# Side-chain substitutions in a minibinder against an SCP2 domain-containing protein

The target is an SCP2 domain-containing protein from the Terrabacteria group.

Target sequence: MKLGSLEYLREVARRSNSDKQYRALAKGQYETYTLVLEPQPEKGVKEPIIVGFDCQDGEYVEVWEGSRPTLFTISAPYGIWVEVLRGKLGATKAITMRMLKVQGPFLQLLKGANRVLRWVEILQSIPTEFDGDYARYDIAA

Starting binder sequence: NMSKKEKIKEAKELVEKLLKIFKKDGLDDDDAVEPLKEILIEEFGFDKEEAKAIIEEVLKKMKQ

Predicted complex (target, then binder):
């Protein structure tokens, strides 16, 4: 599935909602997210990808394409997201080092580092098609 | 209303947690010091010397 497509977002939600470890770590969480994959035209990624999630008490209750007002907005160039998903860049490291730029209550996000790391592990198992030059790093079924 | 002492305790716990995660990712403790210091200043409101002292205390504890 194409990274950031509605099909991809629904699969993220489905897997996260059925993952017992993630659900336990996310219990009591009432958070909304916007993720921005910034374009890299020189790498064949010409348009931004903007997606969102609504999590209520550890459940993803809505996913969407596009920008909405959310508690967190996390942005980086497309390639940074690829490095996280292919296991070459730790997500907590990327957030702490400001490689993933966070708008919203930053300390709250850092306190949830274990939840973030488990969520990234779930995403790393999804068959994923990347855009442009990053297609050589596609994650196989 | 959190006291200064409670703030320092919370900061130490967060710093220790993040340093453990960074070690698993292969980040050297020395490379983590400056980013963690910035977090303590920006998010907890410590001054530079307070943030440095907190990080140094946590690093010392973790080496024991």
């Amino acid at each position: 599935m194409k990274l950031g497509s509605l099909e991809y977002l629904r699969e993220v939600a489905r897997r996260s909602n059925s993952d017992k470890q993630y659900r336990a770590l996310a219990k009591g969480q009432y958070e909304t997210y916007t993720l921005v994959l910034e374009p890299q035209p020189e790498k064949g990624v010409k348009e931004p990808i903007i997606v969102g999630f609504d999590c209520q008490d550890g459940e993803y209750v809505e996913v969407w394409e596009g920008s909405r007002p959310t508690l967190f907005t996390i942005s980086a160039p497309y390639g940074i997201w690829v490095e996280v998903l292919r296991g070459k860049l730790g997500a907590t490291k990327a957030i702490t080092m400001r490689m993933l730029k966070v708008q919203g209550p930053f300390l709250q996000l850092l306190k949830g580092a274990n939840r973030v790391l488990r969520w990234v592990e779930i995403l790393q198992s999804i068959p994923t098609e990347f855009d442009g030059d990053y297609a050589r790093y596609d994650i196989a079924a | 209303n959190m006291s200064k002492k409670e703030k320092i305790k919370e900061a130490k716990e967060l710093v220790e947690k993040l340093l453990k995660i960074f070690k698993k990712d292969g980040l050297d403790d020395d490379d983590a010091v400056e980013p963690l210091k910035e977090i303590l200043i920006e998010e907890f409101g410590f001054d530079k010397e307070e943030a440095k002292a907190i990080i140094e205390e946590v690093l010392k504890k973790m080496k024991q």

All structures and binding effects described here are computed, not measured.

## The contact helices and their connecting loop

Introduce glutamate in place of the binder's Phe22 and tryptophan in place of its Glu43, and the result is a large decline in predicted binding. In the starting design, Phe22 rests against the target's Thr92, Lys93 and Thr96, and Glu43 against its Phe106 and Leu107. The variant cannot be placed reliably on the target. Burying a charge at position 22 could be costly, as could added bulk at 43, but the effects cannot be separated.

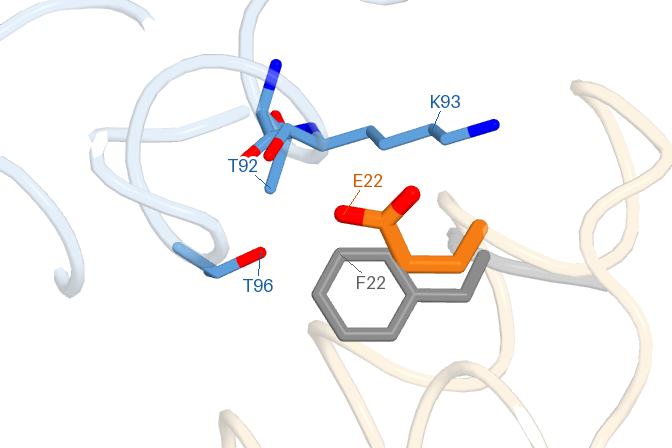
Glutamate (orange) in place of the binder's Phe22 (gray), with target Thr92, Lys93 and Thr96 in blue. Here and below, any dashes link polar atoms that lie close in one sampled model; the text follows the consensus of the predictions, so the two can differ.

Swapped into the starting design, leucine in place of Phe22 greatly boosts predicted binding. Leucine keeps the contacts with target Thr92, Lys93 and Thr96, while the binder's Asp25 now meets target Gly90 and Lys93 and hydrogen-bonds to the latter's backbone. The smaller hydrophobic side chain may let the first helix settle closer. This variant becomes the running best.

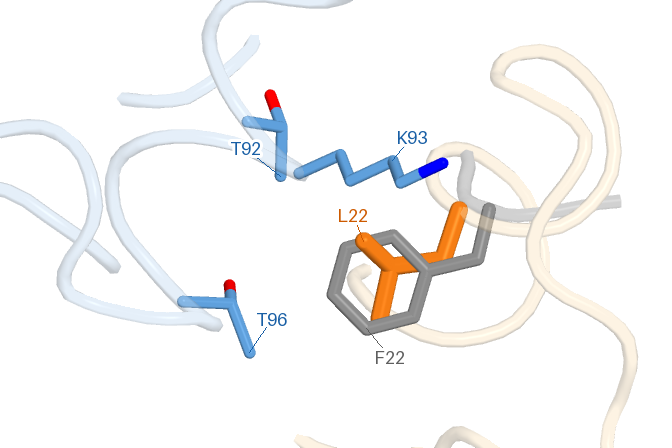
Leucine in place of Phe22, with target Thr92, Lys93 and Thr96.

A variant with proline in place of Glu43 is built from the running best, and it is predicted to be the weaker binder. Proline still touches target Phe106 and Leu107, but the salt bridge from the binder's Glu42 to target Arg98 disappears, perhaps because proline distorts the second helix.

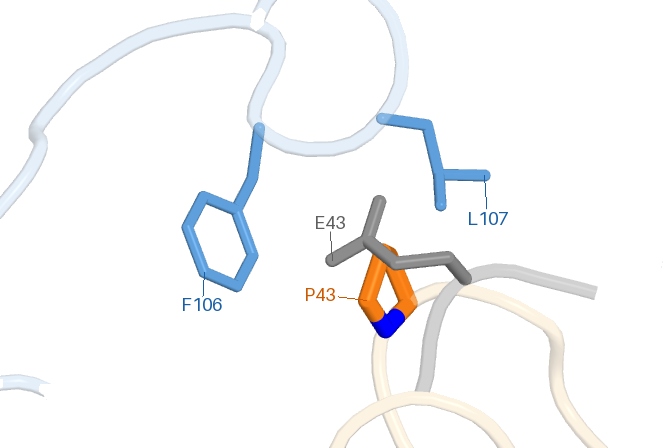
Proline in place of Glu43, with target Phe106 and Leu107.

With tyrosine in place of Leu14, the binder is expected to fall far short of the running best. Leucine, on the first helix, lies against target Leu110 and Lys111. Tyrosine stays against Lys111 and hydrogen-bonds to it but loses Leu110, which suggests that the polar bond is poor compensation for the hydrophobic fit.

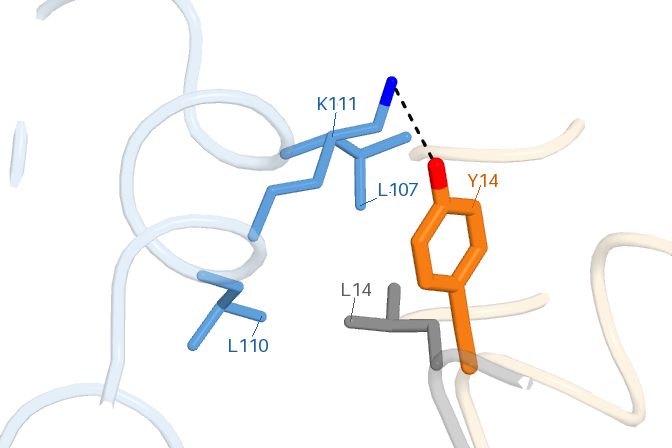
Tyrosine in place of Leu14, with target Leu107, Leu110 and Lys111.

Compared with the running best, phenylalanine in place of Leu27 together with arginine in place of Phe44 gives far worse computed binding. The loop residue Leu27 had contacted target Lys93 and Met97, and Phe44 had covered target Leu107. No dependable bound arrangement emerges for the variant, so its new contacts are unknown.

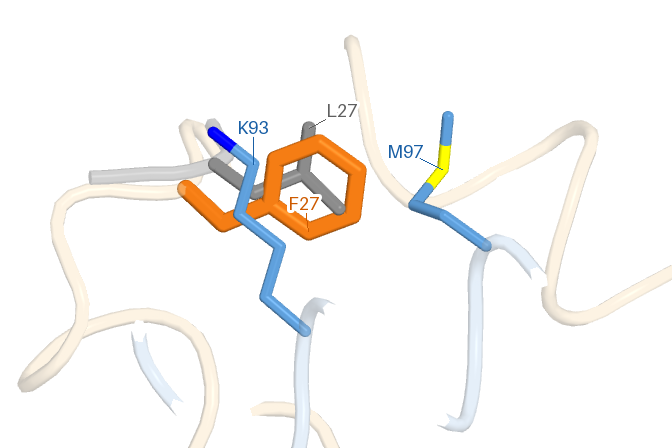
Phenylalanine in place of Leu27, with target Lys93 and Met97.

Introduce phenylalanine in place of Leu27 alone, and predicted binding declines. The ring retains target Lys93 and Met97 but may crowd its neighbours: binder Leu22 loses target Thr96, and binder Asp25 loses target Gly90 and its hydrogen bond to the Lys93 backbone. Since the paired substitution fares worse still, arginine at 44 probably adds harm by bringing a charge to a hydrophobic contact.

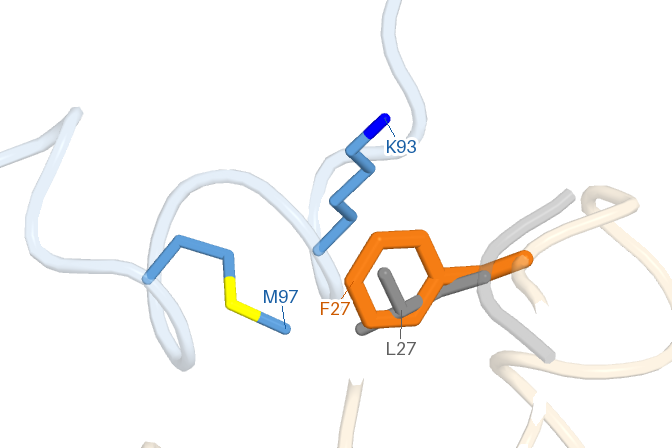
Phenylalanine in place of Leu27, beside target Lys93 and Met97.

## Along the faces of the first and second helices

Swapped into the running best, histidine in place of Lys17 impairs modelled binding. Lysine donates a hydrogen bond to the backbone of target Lys111, whereas histidine, apparently too short to do so, only grazes target Leu110, Lys111, Ala113 and Asn114. The binder's Asp25 also stops packing against target Lys93.

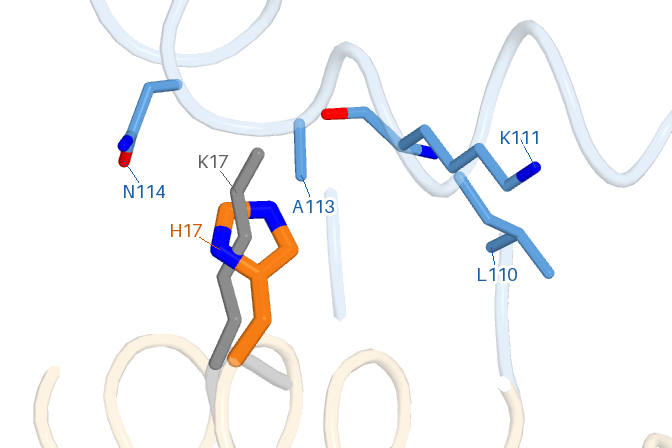
Histidine in place of Lys17, with target Leu110, Lys111, Ala113 and Asn114.

The next variant carries threonine in place of Ile21, and it is predicted to bind more weakly than the running best. Isoleucine spans target Thr92 and Leu117, but the smaller, more polar threonine reaches only Thr92. The lost hydrophobic contact is a likely cause, though binder Leu27 also parts from target Lys93.

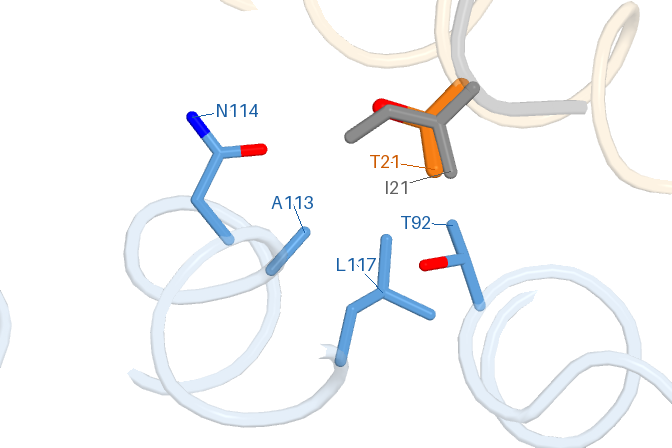
Threonine in place of Ile21, with target Thr92, Ala113, Asn114 and Leu117.

With isoleucine in place of Glu10 and valine in place of Ile21, the binder is predicted to underperform the running best. Position 10 exchanges packing and a salt bridge with target Lys111 for a glancing touch. Valine, like threonine, keeps target Thr92 and misses Leu117. Either loss could outweigh a new hydrogen bond from binder Asp25 to the backbone of target Thr92.

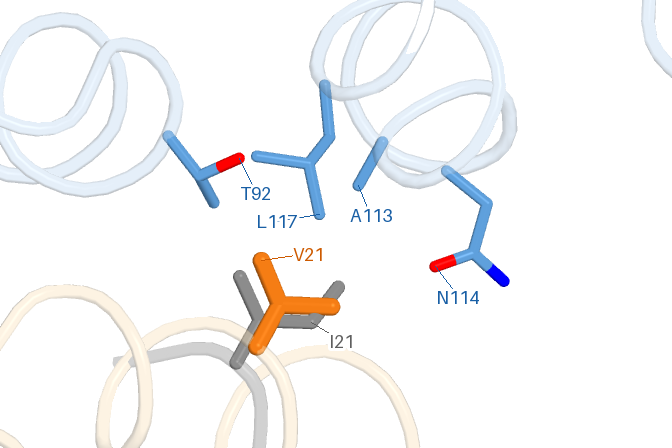
Valine in place of Ile21, with target Thr92, Ala113, Asn114 and Leu117.

Relative to the running best, methionine in place of Glu43 gives worse computed binding. Both side chains lie against target Phe106 and Leu107, so the contacts do not explain the decline.

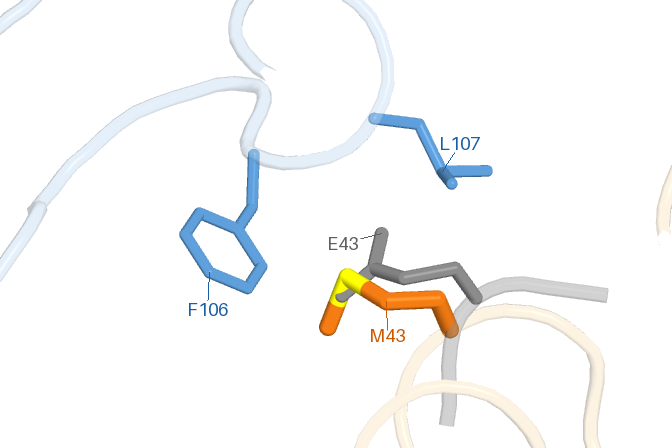
Methionine in place of Glu43, with target Phe106 and Leu107.

Introduce glutamine in place of Ile21, and there is little shift in predicted binding. Glutamine is long enough to keep target Thr92 and Leu117, and it adds hydrogen bonds to Thr92 and Asn114. These may only repay the cost of removing water from its amide. The running best retains isoleucine.

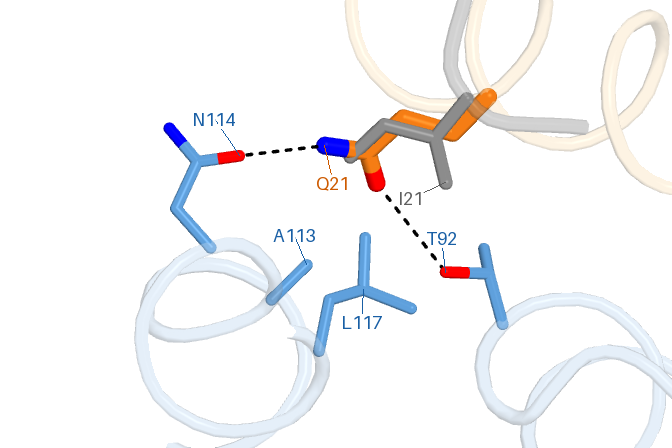
Glutamine in place of Ile21, with target Thr92, Ala113, Asn114 and Leu117.

## The end of the first helix and positions outside the interface

Swapped into the running best, glutamate in place of Asp25 boosts predicted binding. Both residues touch target Gly90 and hydrogen-bond to the backbone of target Lys93. Glutamate, however, shifts its packing from Lys93 to the adjacent Thr92 and bonds to both the backbone and the side chain of that threonine. Its extra methylene plausibly brings the carboxylate within better reach of these donors. The substitution is carried forward.

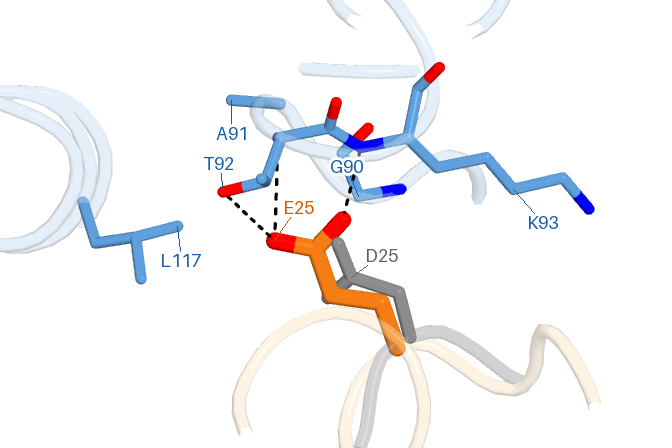
Glutamate in place of Asp25, with target Gly90, Ala91, Thr92, Lys93 and Leu117.

A variant with isoleucine in place of Leu59 is built from this new running best, and its modelled binding is about the same. Neither residue at this third-helix position makes lasting contact with the target, and leucine stays.

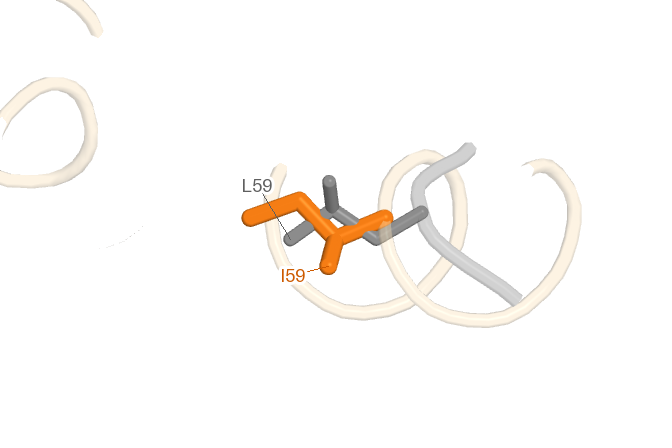
Isoleucine in place of Leu59, with no target residue near enough to draw.

With valine in place of Ile41, the binder roughly matches the running best in predicted affinity. Although the position is on the second helix, neither side chain engages the target consistently, which probably explains the tolerance. The substitution is not kept.

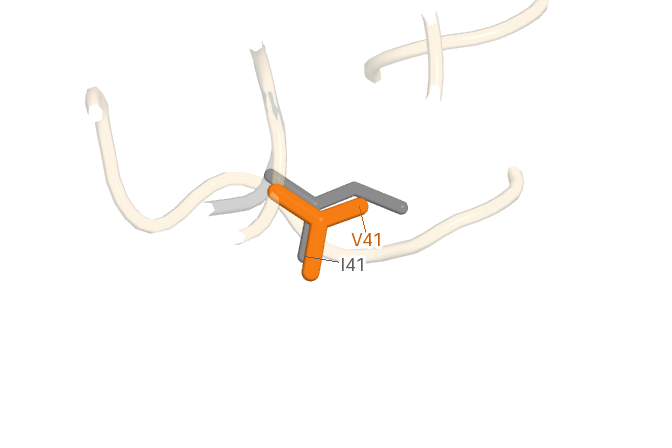
Valine in place of Ile41, with no target residue close enough to show.

## Contacts around the target's Thr92 and Phe106

Set against the running best, leucine in place of Ile21 together with valine in place of Glu43 gives better computed binding. Leucine preserves the contacts with target Thr92 and Leu117, and valine those with target Phe106 and Leu107, while binder Leu27 loses target Lys93. A closer hydrophobic fit is possible, but the contacts do not account for the gain, and neither substitution is tested alone. Both are carried forward.

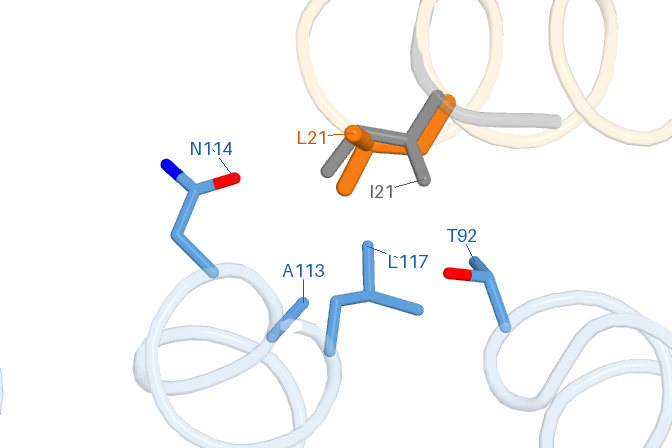
Leucine in place of Ile21, with target Thr92, Ala113, Asn114 and Leu117.

Introduce isoleucine in place of Glu25, and predicted binding falls steeply. The variant has no well-defined position on the target. An isoleucine side chain cannot form the hydrogen bonds that glutamate makes to target Thr92 and Lys93, so the substitution probably removes a polar anchor. Glutamate is retained.

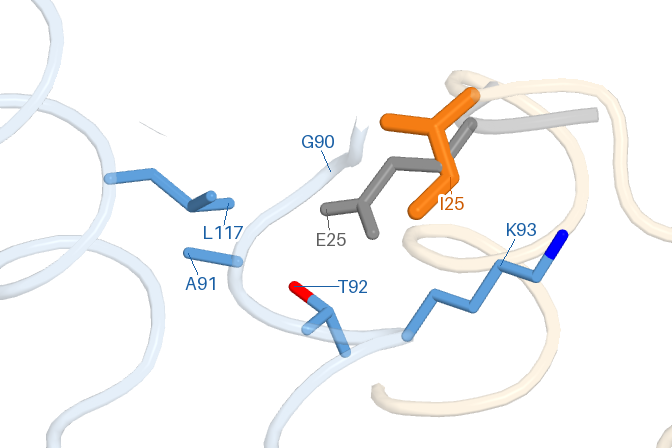
Isoleucine in place of Glu25, laid onto the earlier design's pose, with target Gly90, Ala91, Thr92, Lys93 and Leu117.

## The interface as a whole

The best design overall carries Leu21, Leu22, Glu25 and Val43. Its interface is modelled with confidence, and it is predicted to bind far better than the starting design.

Final binder sequence: NMSKKEKIKEAKELVEKLLKLLKKEGLDDDDAVEPLKEILIEVFGFDKEEAKAIIEEVLKKMKQ

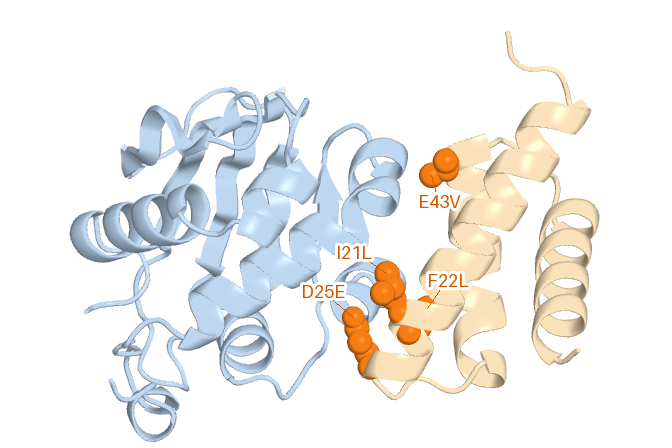
The final complex, with the target in pale blue, the binder in pale orange and the side chains that differ from the start as orange spheres.

The predictions favor an aliphatic face on the binder's first helix: Leu14 and Leu18 against target Leu110, Leu22 against target Thr92, Lys93 and Thr96, and a side chain at 21 long enough to reach target Leu117. Long polar residues flank this face. On one side, binder Glu10 pairs with the charge of target Lys111 while binder Lys17 bonds to its backbone. On the other, Glu25 accepts hydrogen bonds from target Thr92 and Lys93.

On the second helix, the favored design sets Pro35, Ile39, Val43 and Phe44 against the target's hydrophobic Met97, Phe106 and Leu107, and pairs Glu42 with target Arg98. Valine at 43 is supported only alongside Leu21, and the roles of positions 18, 35, 39 and 42 rest on modelled contacts alone.

The predictions disfavor the aromatic residues tried at binder positions 14, 22 and 27, histidine at 17, short side chains at 21, isoleucine at 25, proline or methionine at 43, and probably arginine at 44. They favor moderately sized hydrophobic side chains across the centre of the interface, bordered by polar ones long enough to reach their partners.